# Mutating a nanobody against a bacterial winged helix-turn-helix protein

The target is a bacterial winged helix-turn-helix domain-containing protein.

Target sequence: MFKERREYMTELNPFKDNDPAIIQRLVFNLLNKGGKYSSADISIKLHISDPRGHIAKLRQKGVPILDEWCVSELGNRYKRYFIL

Starting nanobody, numbered sequentially along the chain: QVQLVETGGGLVQAGGSLRLSCAASGRTISNYLIAWFRQAPGTEREFVALITWNGSTLYADSVKGRFVISRDNDKNMAYLQMNSLKSEDTAIYYCGAVDVRRSGSPRDPSDYQYWGQGTQVTVSS

This is the structural model for those sequences.
């Protein structure tokens, strides 16, 4: 049962040929490898200043990017993003 | 526009099993994230399990290993197989749906666009 579901989900490519969204591709590739990343994590890893704008556009393309609330050591709430 | 109807609830002894069904109508759920929540009297709705449009799943720690969520897009159905039931599982179970393009924090019941009426699950000791 799980094998067939994984095969169904292995073709996650939201980009058409010649799509100029280079930064969106980088954000997508990072999240699609697995793991959970805050906006700050993505900014540091990819050297970009506004990952949330790119995440919003990926969601509009149908990418199942989910988020969850986390609490920092200083007590501030922030979100981590992930693709299951 | 999407109507959800839960069935399959009932009375069951601890250690037993139930299978809940969530029948959708109005639109196909193929682009929807589907989740089960539950609510006991005097509590807020609590996340149980979700399944994405691409078939990935996530479970609450309290049900992991005992419950299995699945979906059948051709029949416009989602399911929750509940095994090894405990008295703490007693609740009204709701299915919820949200378009993947609107999804954000799927453990939060306010994230969901559509809800069914609920089905009662009662686990006796």
């Amino acid at each position: 049962m799980f094998k067939e579901r994984r095969e169904y989900m292995t073709e996650l490519n939201p980009f058409k040929d010649n799509d100029p969204a280079i930064i969106q591709r980088l954000v997508f590739n990072l999240l699609n490898k697995g793991g959970k990343y805050s906006s700050a994590d993505i900014s540091i890893k990819l050297h970009i200043s506004d990952p949330r704008g790119h995440i919003a556009k990926l969601r509009q393309k149908g990418v199942p990017i989910l988020d969850e609330w986390c609490v920092s050591e200083l007590g501030n709430r922030y979100k981590r993003y992930f693709i299951l | 526009q999407v109507q959800l109807v839960e069935t399959g609830g009932g009375l069951v002894q601890a250690g037993g099993s139930l299978r809940l069904s969530c029948a959708a109508s109005g639109r196909t759920i193929s682009n929807y994230l589907i989740a089960w929540f539950r609510q006991a009297p005097g509590t807020e709705r609590e996340f149980v399990a979700l399944i994405t449009w691409n078939g990935s799943t996530l479970y609450a720690d309290s049900v992991k290993g005992r419950f299995v969520i699945s979906r059948d897009n051709d029949k416009n159905m989602a399911y929750l197989q509940m095994n090894s039931l405990k008295s703490e599982d007693t609740a009204i179970y709701y299915c919820g749906a949200v378009d993947v393009r609107r999804s954000g924090s799927p453990r939060d019941p306010s994230d969901y666009q559509y809800w069914g009426q609920g089905t009662q699950v009662t686990v006796s000791s």

All structures and binding effects described here are computed predictions, not measurements.

## T28S

It seems that T28S, placed in the starting design, is inconsequential for predicted binding. Neither threonine nor serine at this CDR1 position makes a lasting contact with the target, so the lost methyl group probably has little to do there. The starting design remains the best design so far.

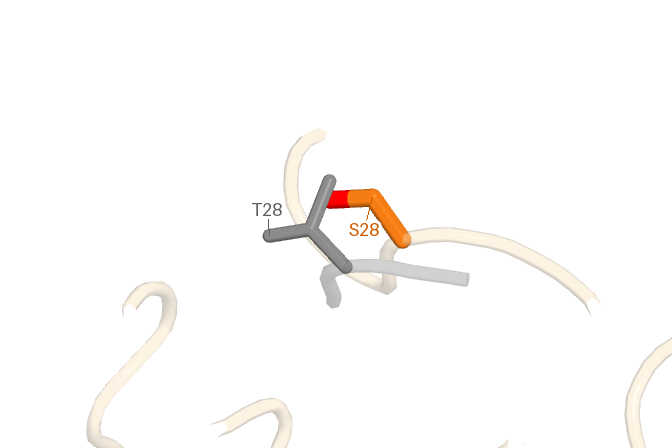
Close-up of T28S, with no target residue near enough to draw; close-ups show old side chains in gray, new ones in orange and target residues in blue. Each close-up shows one of several predicted models, with close polar atoms joined by dashes; some don't hold up in repeat predictions, and the text doesn't count them.

## W53Y and V100N

Engineered into the best design so far, W53Y and V100N greatly loosen predicted binding. Trp53 in CDR2 rests against the target's Leu12 and Pro64, and Val100 in CDR3 meets the same proline. The variant cannot be placed reliably on the target. A smaller ring and a polar amide may cover this nonpolar patch poorly, though either could be responsible. Neither is kept.

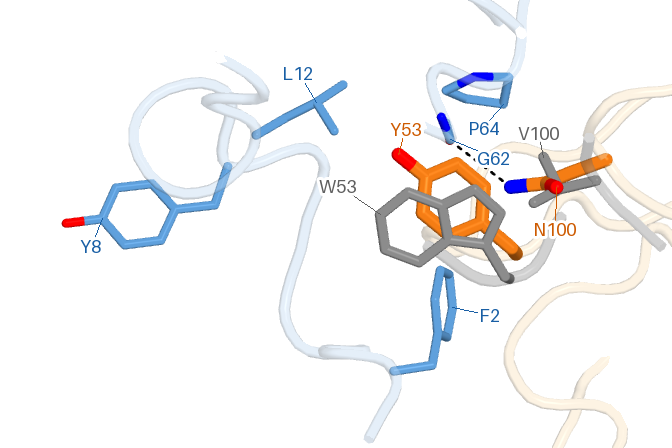
W53Y and V100N, with target residues Phe2, Tyr8, Leu12, Gly62 and Pro64.

## I51L and G104R

The I51L, G104R variant is predicted to be a much weaker binder than the best design so far. Ile51 in CDR2 has no steady contact, whereas Gly104 in CDR3 forms a main-chain hydrogen bond with the backbone of the target's Asp67. No dependable complex emerges for the variant. Arginine may crowd that close approach, but I51L could also disturb the nanobody itself. Both are dropped.

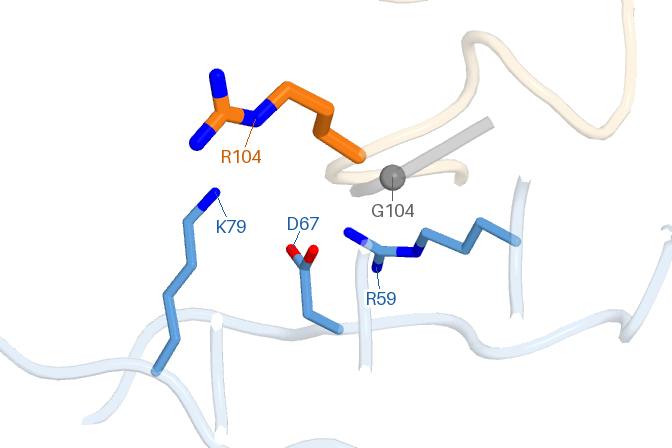
G104R overlaid on the earlier pose, with target residues Arg59, Asp67 and Lys79.

## V100I and R101H

The changes are V100I and R101H, and their predicted effect is a looser hold on the target. In CDR3, Val100 lies against the target's Pro64, while Arg101 grazes its Arg59, Gln60 and Gly62. The variant's position is uncertain. Isoleucine preserves valine's chemistry and the arginine's contacts are light, so the old contacts do not readily explain the loss. The pair is discarded.

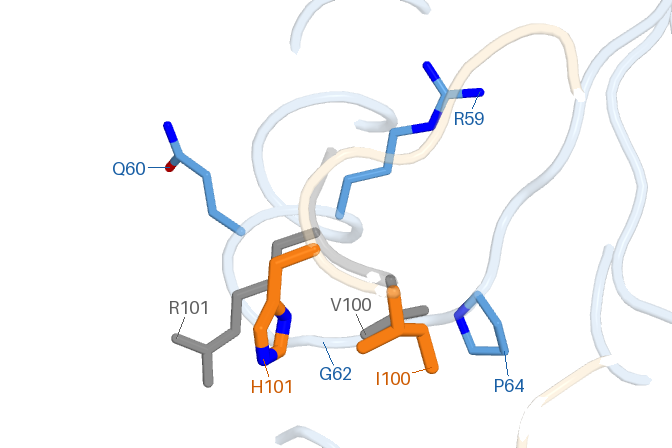
V100I and R101H, with target residues Arg59, Gln60, Gly62 and Pro64.

## V100L, S103F and G104H

If V100L, S103F and G104H are engineered into this binder, the target is expected to find it a looser partner. All three enlarge CDR3 residues: Val100 on the target's Pro64, Ser103 brushing its Arg59, Ile65 and Leu66, and Gly104 bonded to its Asp67 backbone. The variant has no well-defined binding mode, perhaps because the loop lacks room for so much bulk. None is carried forward.

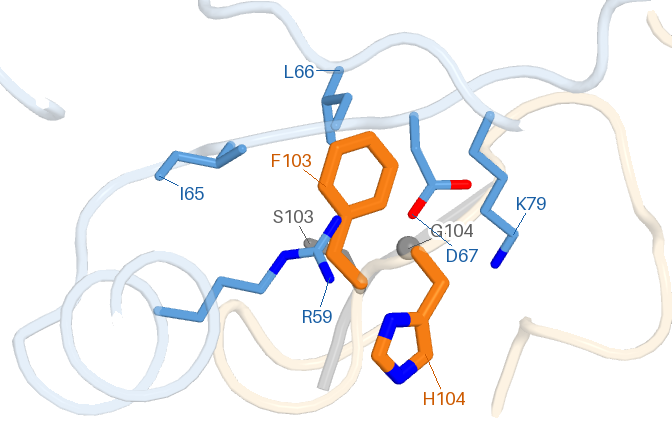
S103F and G104H overlaid on the earlier pose, with target residues Arg59, Ile65, Leu66, Asp67 and Lys79.

## G55S, S56A and R101N

Relative to the best design so far, G55S, S56A and R101N seem to disfavor the modelled complex. Ser56 in CDR2 touches the target's Leu84 and hydrogen-bonds to its backbone. Gly55 has no steady partner, and Arg101 only light contacts. Alanine lacks serine's hydroxyl and asparagine lacks arginine's reach, but without a trustworthy placement the cause remains open. All three are set aside.

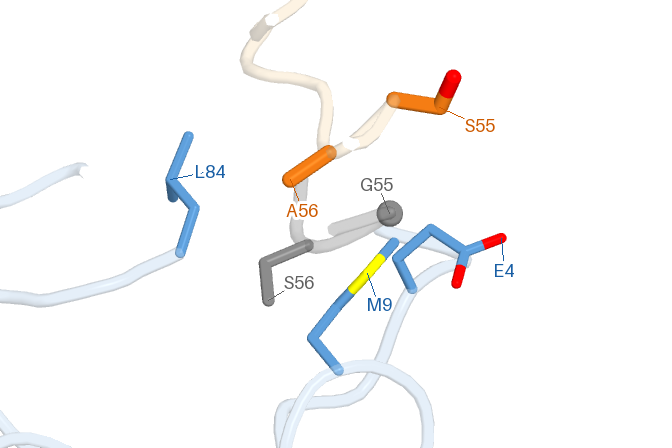
G55S and S56A, with target residues Glu4, Met9 and Leu84.

## S56H, R101L and S103T

It seems that S56H, R101L and S103T together are strongly unfavorable to predicted binding. Histidine puts a ring where the small Ser56 meets the target's Leu84. Leucine and threonine alter the CDR3 residues that skim the target around Arg59. The variant settles into no clear pose, and the loss could arise in either loop. The starting design stays.

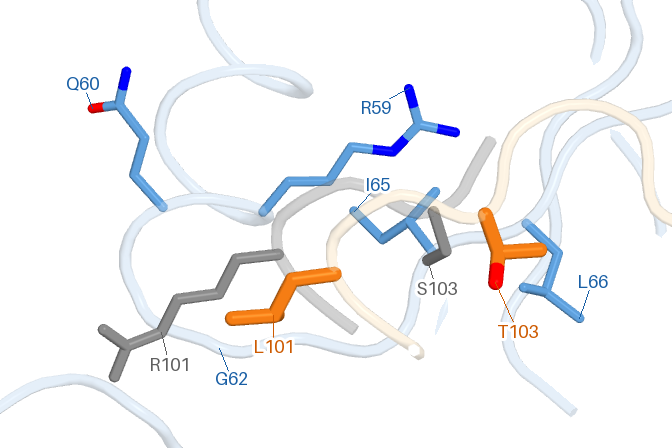
R101L and S103T, with target residues Arg59, Gln60, Gly62, Ile65 and Leu66.

## W53V and S56I

Engineered into the best design so far, W53V and S56I sharply loosen predicted binding. The original Trp53 covers the target's Leu12 and Pro64, and Ser56 bonds to its Leu84 backbone; the variant cannot be positioned with confidence. Both replacements branch at the beta carbon, which may suit the CDR2 turn poorly even beside nonpolar target residues. Neither is retained.

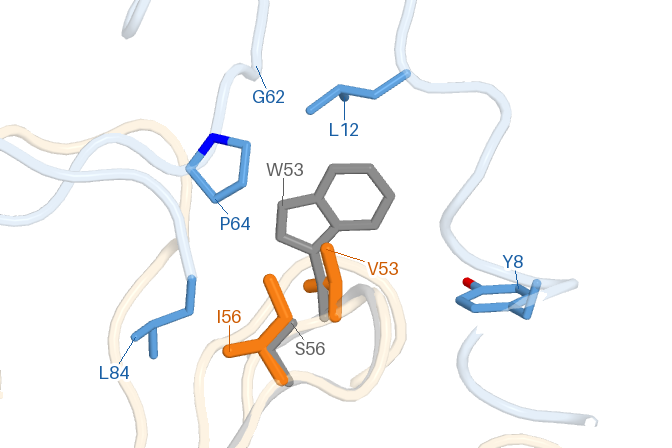
W53V and S56I overlaid on the earlier pose, with target residues Tyr8, Leu12, Gly62, Pro64 and Leu84.

## L33E and S56G

The L33E, S56G variant is predicted to bind far more weakly than the best design so far. Leu33 in CDR1 sits against the target's Leu66, and Ser56 against its Leu84. No reliable arrangement is found after the change. Burying a carboxylate against leucine is usually costly, which makes L33E a plausible cause, although glycine also removes the hydroxyl at 56. The variant is dropped.

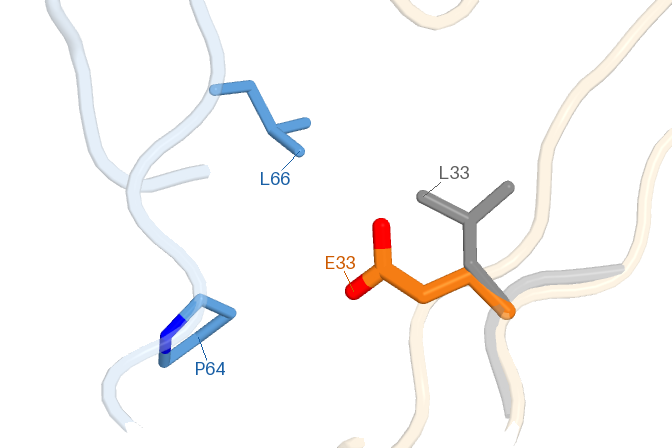
L33E overlaid on the earlier pose, with target residues Pro64 and Leu66.

## N54R, G55Y and S56Y

Here the changes are N54R, G55Y and S56Y, and the modelled hold on the target becomes much looser. Asn54 lightly touches the target's Tyr8 and Met9, Gly55 has no stable contact, and Ser56 engages its Leu84. The variant's placement is unresolved. Three large side chains in a row may overfill or reshape this CDR2 turn. None is kept.

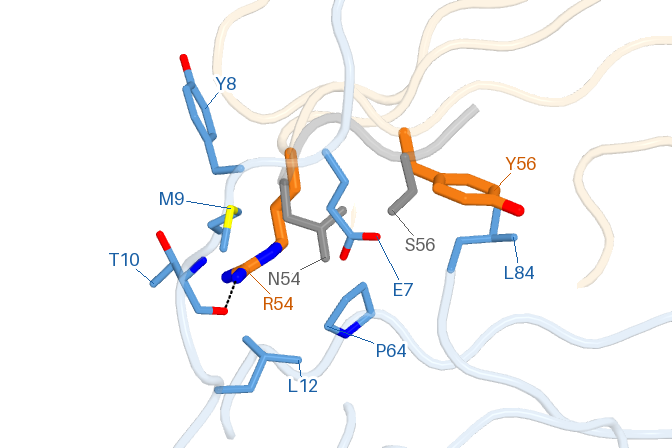
N54R and S56Y, with nearby target residues including Tyr8, Met9, Leu12 and Leu84.

## R101W and G104N

If R101W and G104N are engineered into this binder, the target is predicted to find it a far looser partner. A rigid indole replaces the flexible arginine beside the target's Arg59 and Gln60, and a side chain appears where Gly104 meets its Asp67 backbone. Either could obstruct the approach of CDR3, and the variant has no credible pose. Both are discarded.

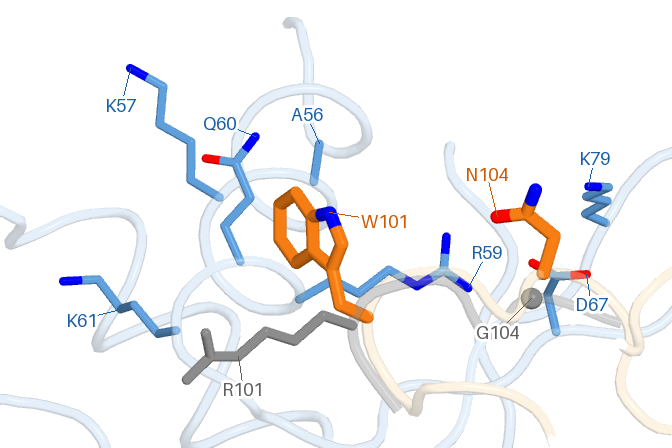
R101W and G104N overlaid on the earlier pose, with target residues including Arg59, Gln60, Asp67 and Lys79.

## T52A, N54S and R107L

Relative to the best design so far, T52A, N54S and R107L seem to disfavor complex formation in the prediction. In CDR2, Thr52 grazes the target's Leu84 and Asn54 its Tyr8 and Met9. Arg107 in CDR3 has no steady partner. Such marginal contacts do not account for the loss, and the variant's pose is too uncertain to help. The starting design is retained.

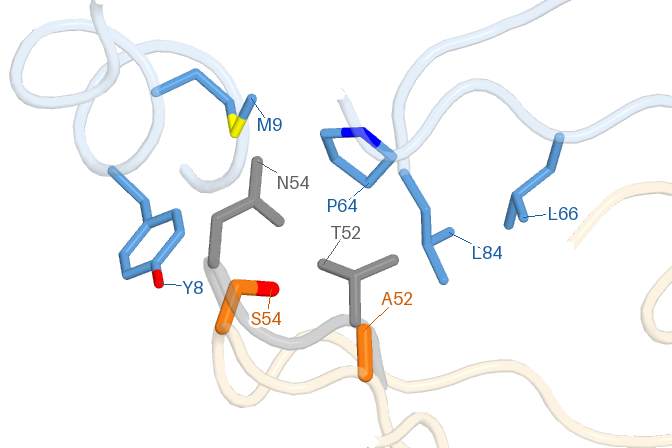
T52A and N54S, with target residues Tyr8, Met9, Pro64, Leu66 and Leu84.

## V100A and G104E

It seems that V100A with G104E is highly unfavorable to predicted binding. Alanine offers less surface than valine to the target's Pro64, while glutamate brings bulk and negative charge to the position that bonds with its Asp67. Either may explain why no dependable complex forms in the model. Neither is carried forward.

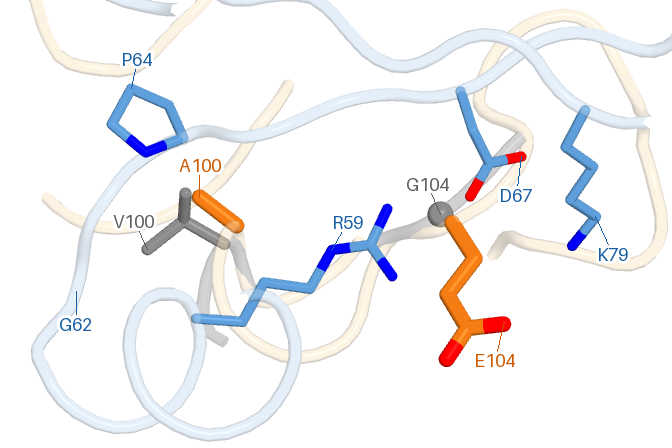
V100A and G104E overlaid on the earlier pose, with target residues Arg59, Gly62, Pro64, Asp67 and Lys79.

## L33Y and T57A

Engineered into the best design so far, L33Y and T57A tighten predicted binding. Where Leu33 meets only the target's Leu66, Tyr33 spans both Leu66 and Pro64. Position 57 in CDR2 just brushes the target's Leu84 before and after.

The nanobody also shifts. Trp53 and Val100 lose their packing against the target's Pro64, but Trp53 gains a hydrogen bond to its Gly62 backbone, and Arg107 forms a salt bridge with its Glu68. Tyrosine's broad ring is the likelier source of the gain, though the mutations are not tested separately. This variant becomes the best design so far.

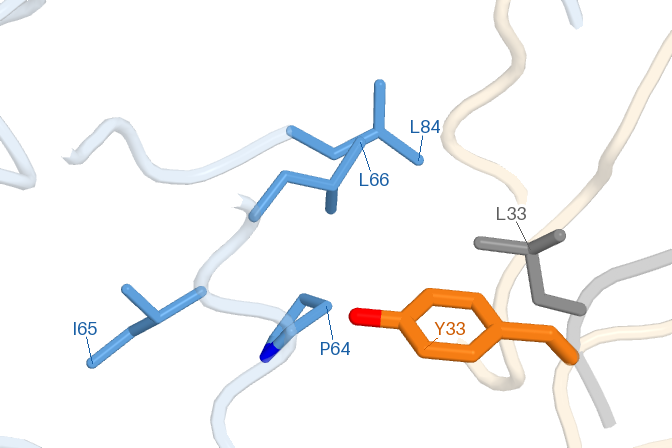
L33Y, with target residues Pro64, Ile65, Leu66 and Leu84.

## R101S

The R101S variant is predicted to be a much weaker binder than the best design so far. In the shifted pose, Arg101 lies along the target's helical Arg59 and Gln60; with serine, the nanobody can no longer be placed reliably. This single mutation shows that the position matters in the model. Arginine's long side chain probably supplies packing that serine cannot reach far enough to make. Arg101 stays.

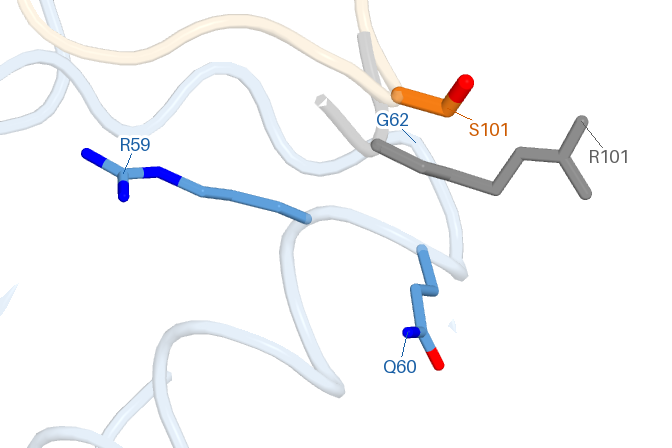
R101S, with target residues Arg59, Gln60 and Gly62.

## W53P

The change is W53P, and the predicted hold on the target becomes much tighter. Trp53 contacts the target's Leu12 and hydrogen-bonds to its Gly62 backbone, whereas Pro53 only grazes its Pro64. The pose shifts again: the binder's Leu58 leaves the target's Leu84, and Tyr33 gains hydrogen bonds to the backbone of Pro64 and Ile65.

The benefit thus appears indirect. Proline may stiffen CDR2 and leave room for Tyr33 to seat better. The earlier tyrosine and valine replacements lack that backbone constraint, and they also came with other mutations and without Tyr33. W53P joins the best design so far.

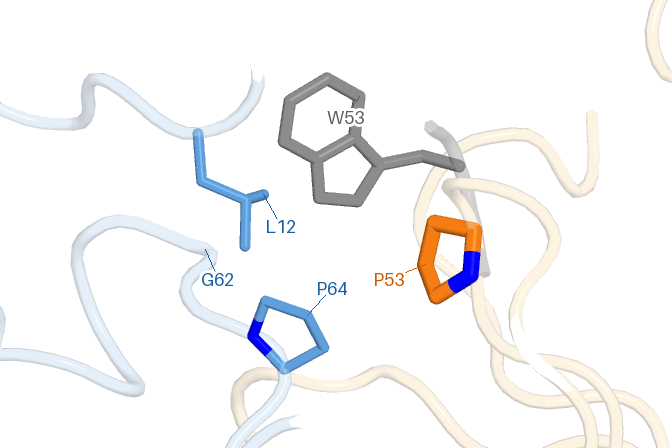
W53P, with target residues Leu12, Gly62 and Pro64.

## Y33W, L50I and S105A

If Y33W, L50I and S105A are engineered into this binder, the target is expected to find it a much looser partner. Tyr33 packs against the target's Pro64 and Leu66 and bonds to its backbone, Leu50 in CDR2 also meets Leu66, and Ser105 in CDR3 hydrogen-bonds to its Asp67. The variant has no convincing pose. Tryptophan is larger than tyrosine and lacks its hydroxyl, a plausible problem, but the other mutations also alter contacting residues. All are dropped.

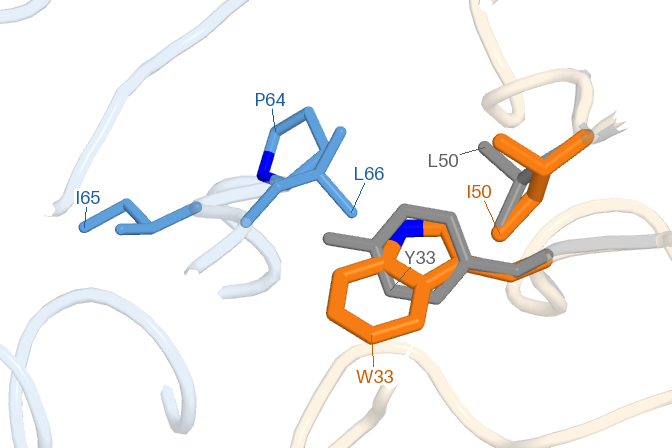
Y33W and L50I overlaid on the earlier pose, with target residues Pro64, Ile65 and Leu66.

## S56G, S105G and P106W

Relative to the best design so far, S56G, S105G and P106W seem to favor the modelled complex. Both glycines give up hydrogen bonds: Gly56 now only skims the target's Met9 and Leu84, and Gly105 its Asp67. In CDR3, Pro106 touches only the target's Leu66, but Trp106 covers Leu66 and Glu68 and hydrogen-bonds to the Asp67 backbone. Elsewhere, Thr52 settles against the target's Leu84 and Asn54 against its Leu12.

The larger aromatic surface may outweigh the lost bonds, and the glycines may let the loops adjust, but no mutation can be credited alone. Evidently neither serine is essential in this setting. All three mutations are kept.

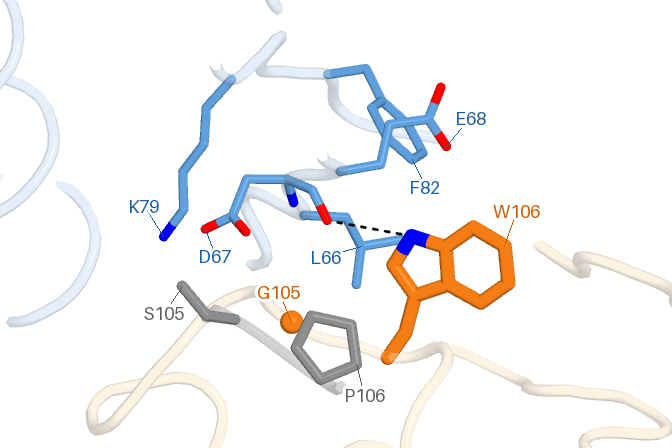
S105G and P106W, with target residues Leu66, Asp67, Glu68, Lys79 and Phe82.

## What this target asks of a binder

The best design overall carries L33Y, W53P, S56G, T57A, S105G and P106W. It has a confidently modelled interface and is predicted to bind far better than the starting nanobody.

Final sequence: QVQLVETGGGLVQAGGSLRLSCAASGRTISNYYIAWFRQAPGTEREFVALITPNGGALYADSVKGRFVISRDNDKNMAYLQMNSLKSEDTAIYYCGAVDVRRSGGWRDPSDYQYWGQGTQVTVSS

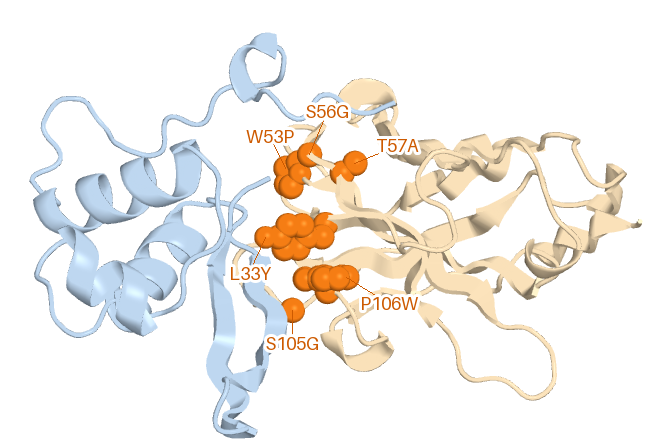
The whole final complex, with the target in pale blue, the binder in pale orange and side chains that differ from the start as orange spheres.

The predictions favor a binder centered on the target's stretch from Pro64 to Glu68, covering its side chains while hydrogen-bonding to its backbone. Tyrosine at binder position 33 and tryptophan at 106 each do both jobs. Leu50 adds nonpolar contact with the target's Leu66, Val100 fits against its Gly62 and Pro64, and Gly104 pairs with its Asp67 backbone.

At one edge, the predictions favor the long Arg101, which lies along the target's Arg59 and Gln60 and makes a backbone hydrogen bond with Gln60. In CDR2 they favor compact residues: Pro53 against the target's Pro64, Thr52 against its Leu84 and Asn54 against its Leu12. The binder's Tyr59 adds an aromatic contact with the target's Phe2.

The clearest thing to avoid is shortening Arg101 to serine. The predictions also disfavor variants with a side chain at 104, a replacement for Val100, glutamate or tryptophan at 33, or bulk at 56, although these warnings all come from combined mutations and are less certain.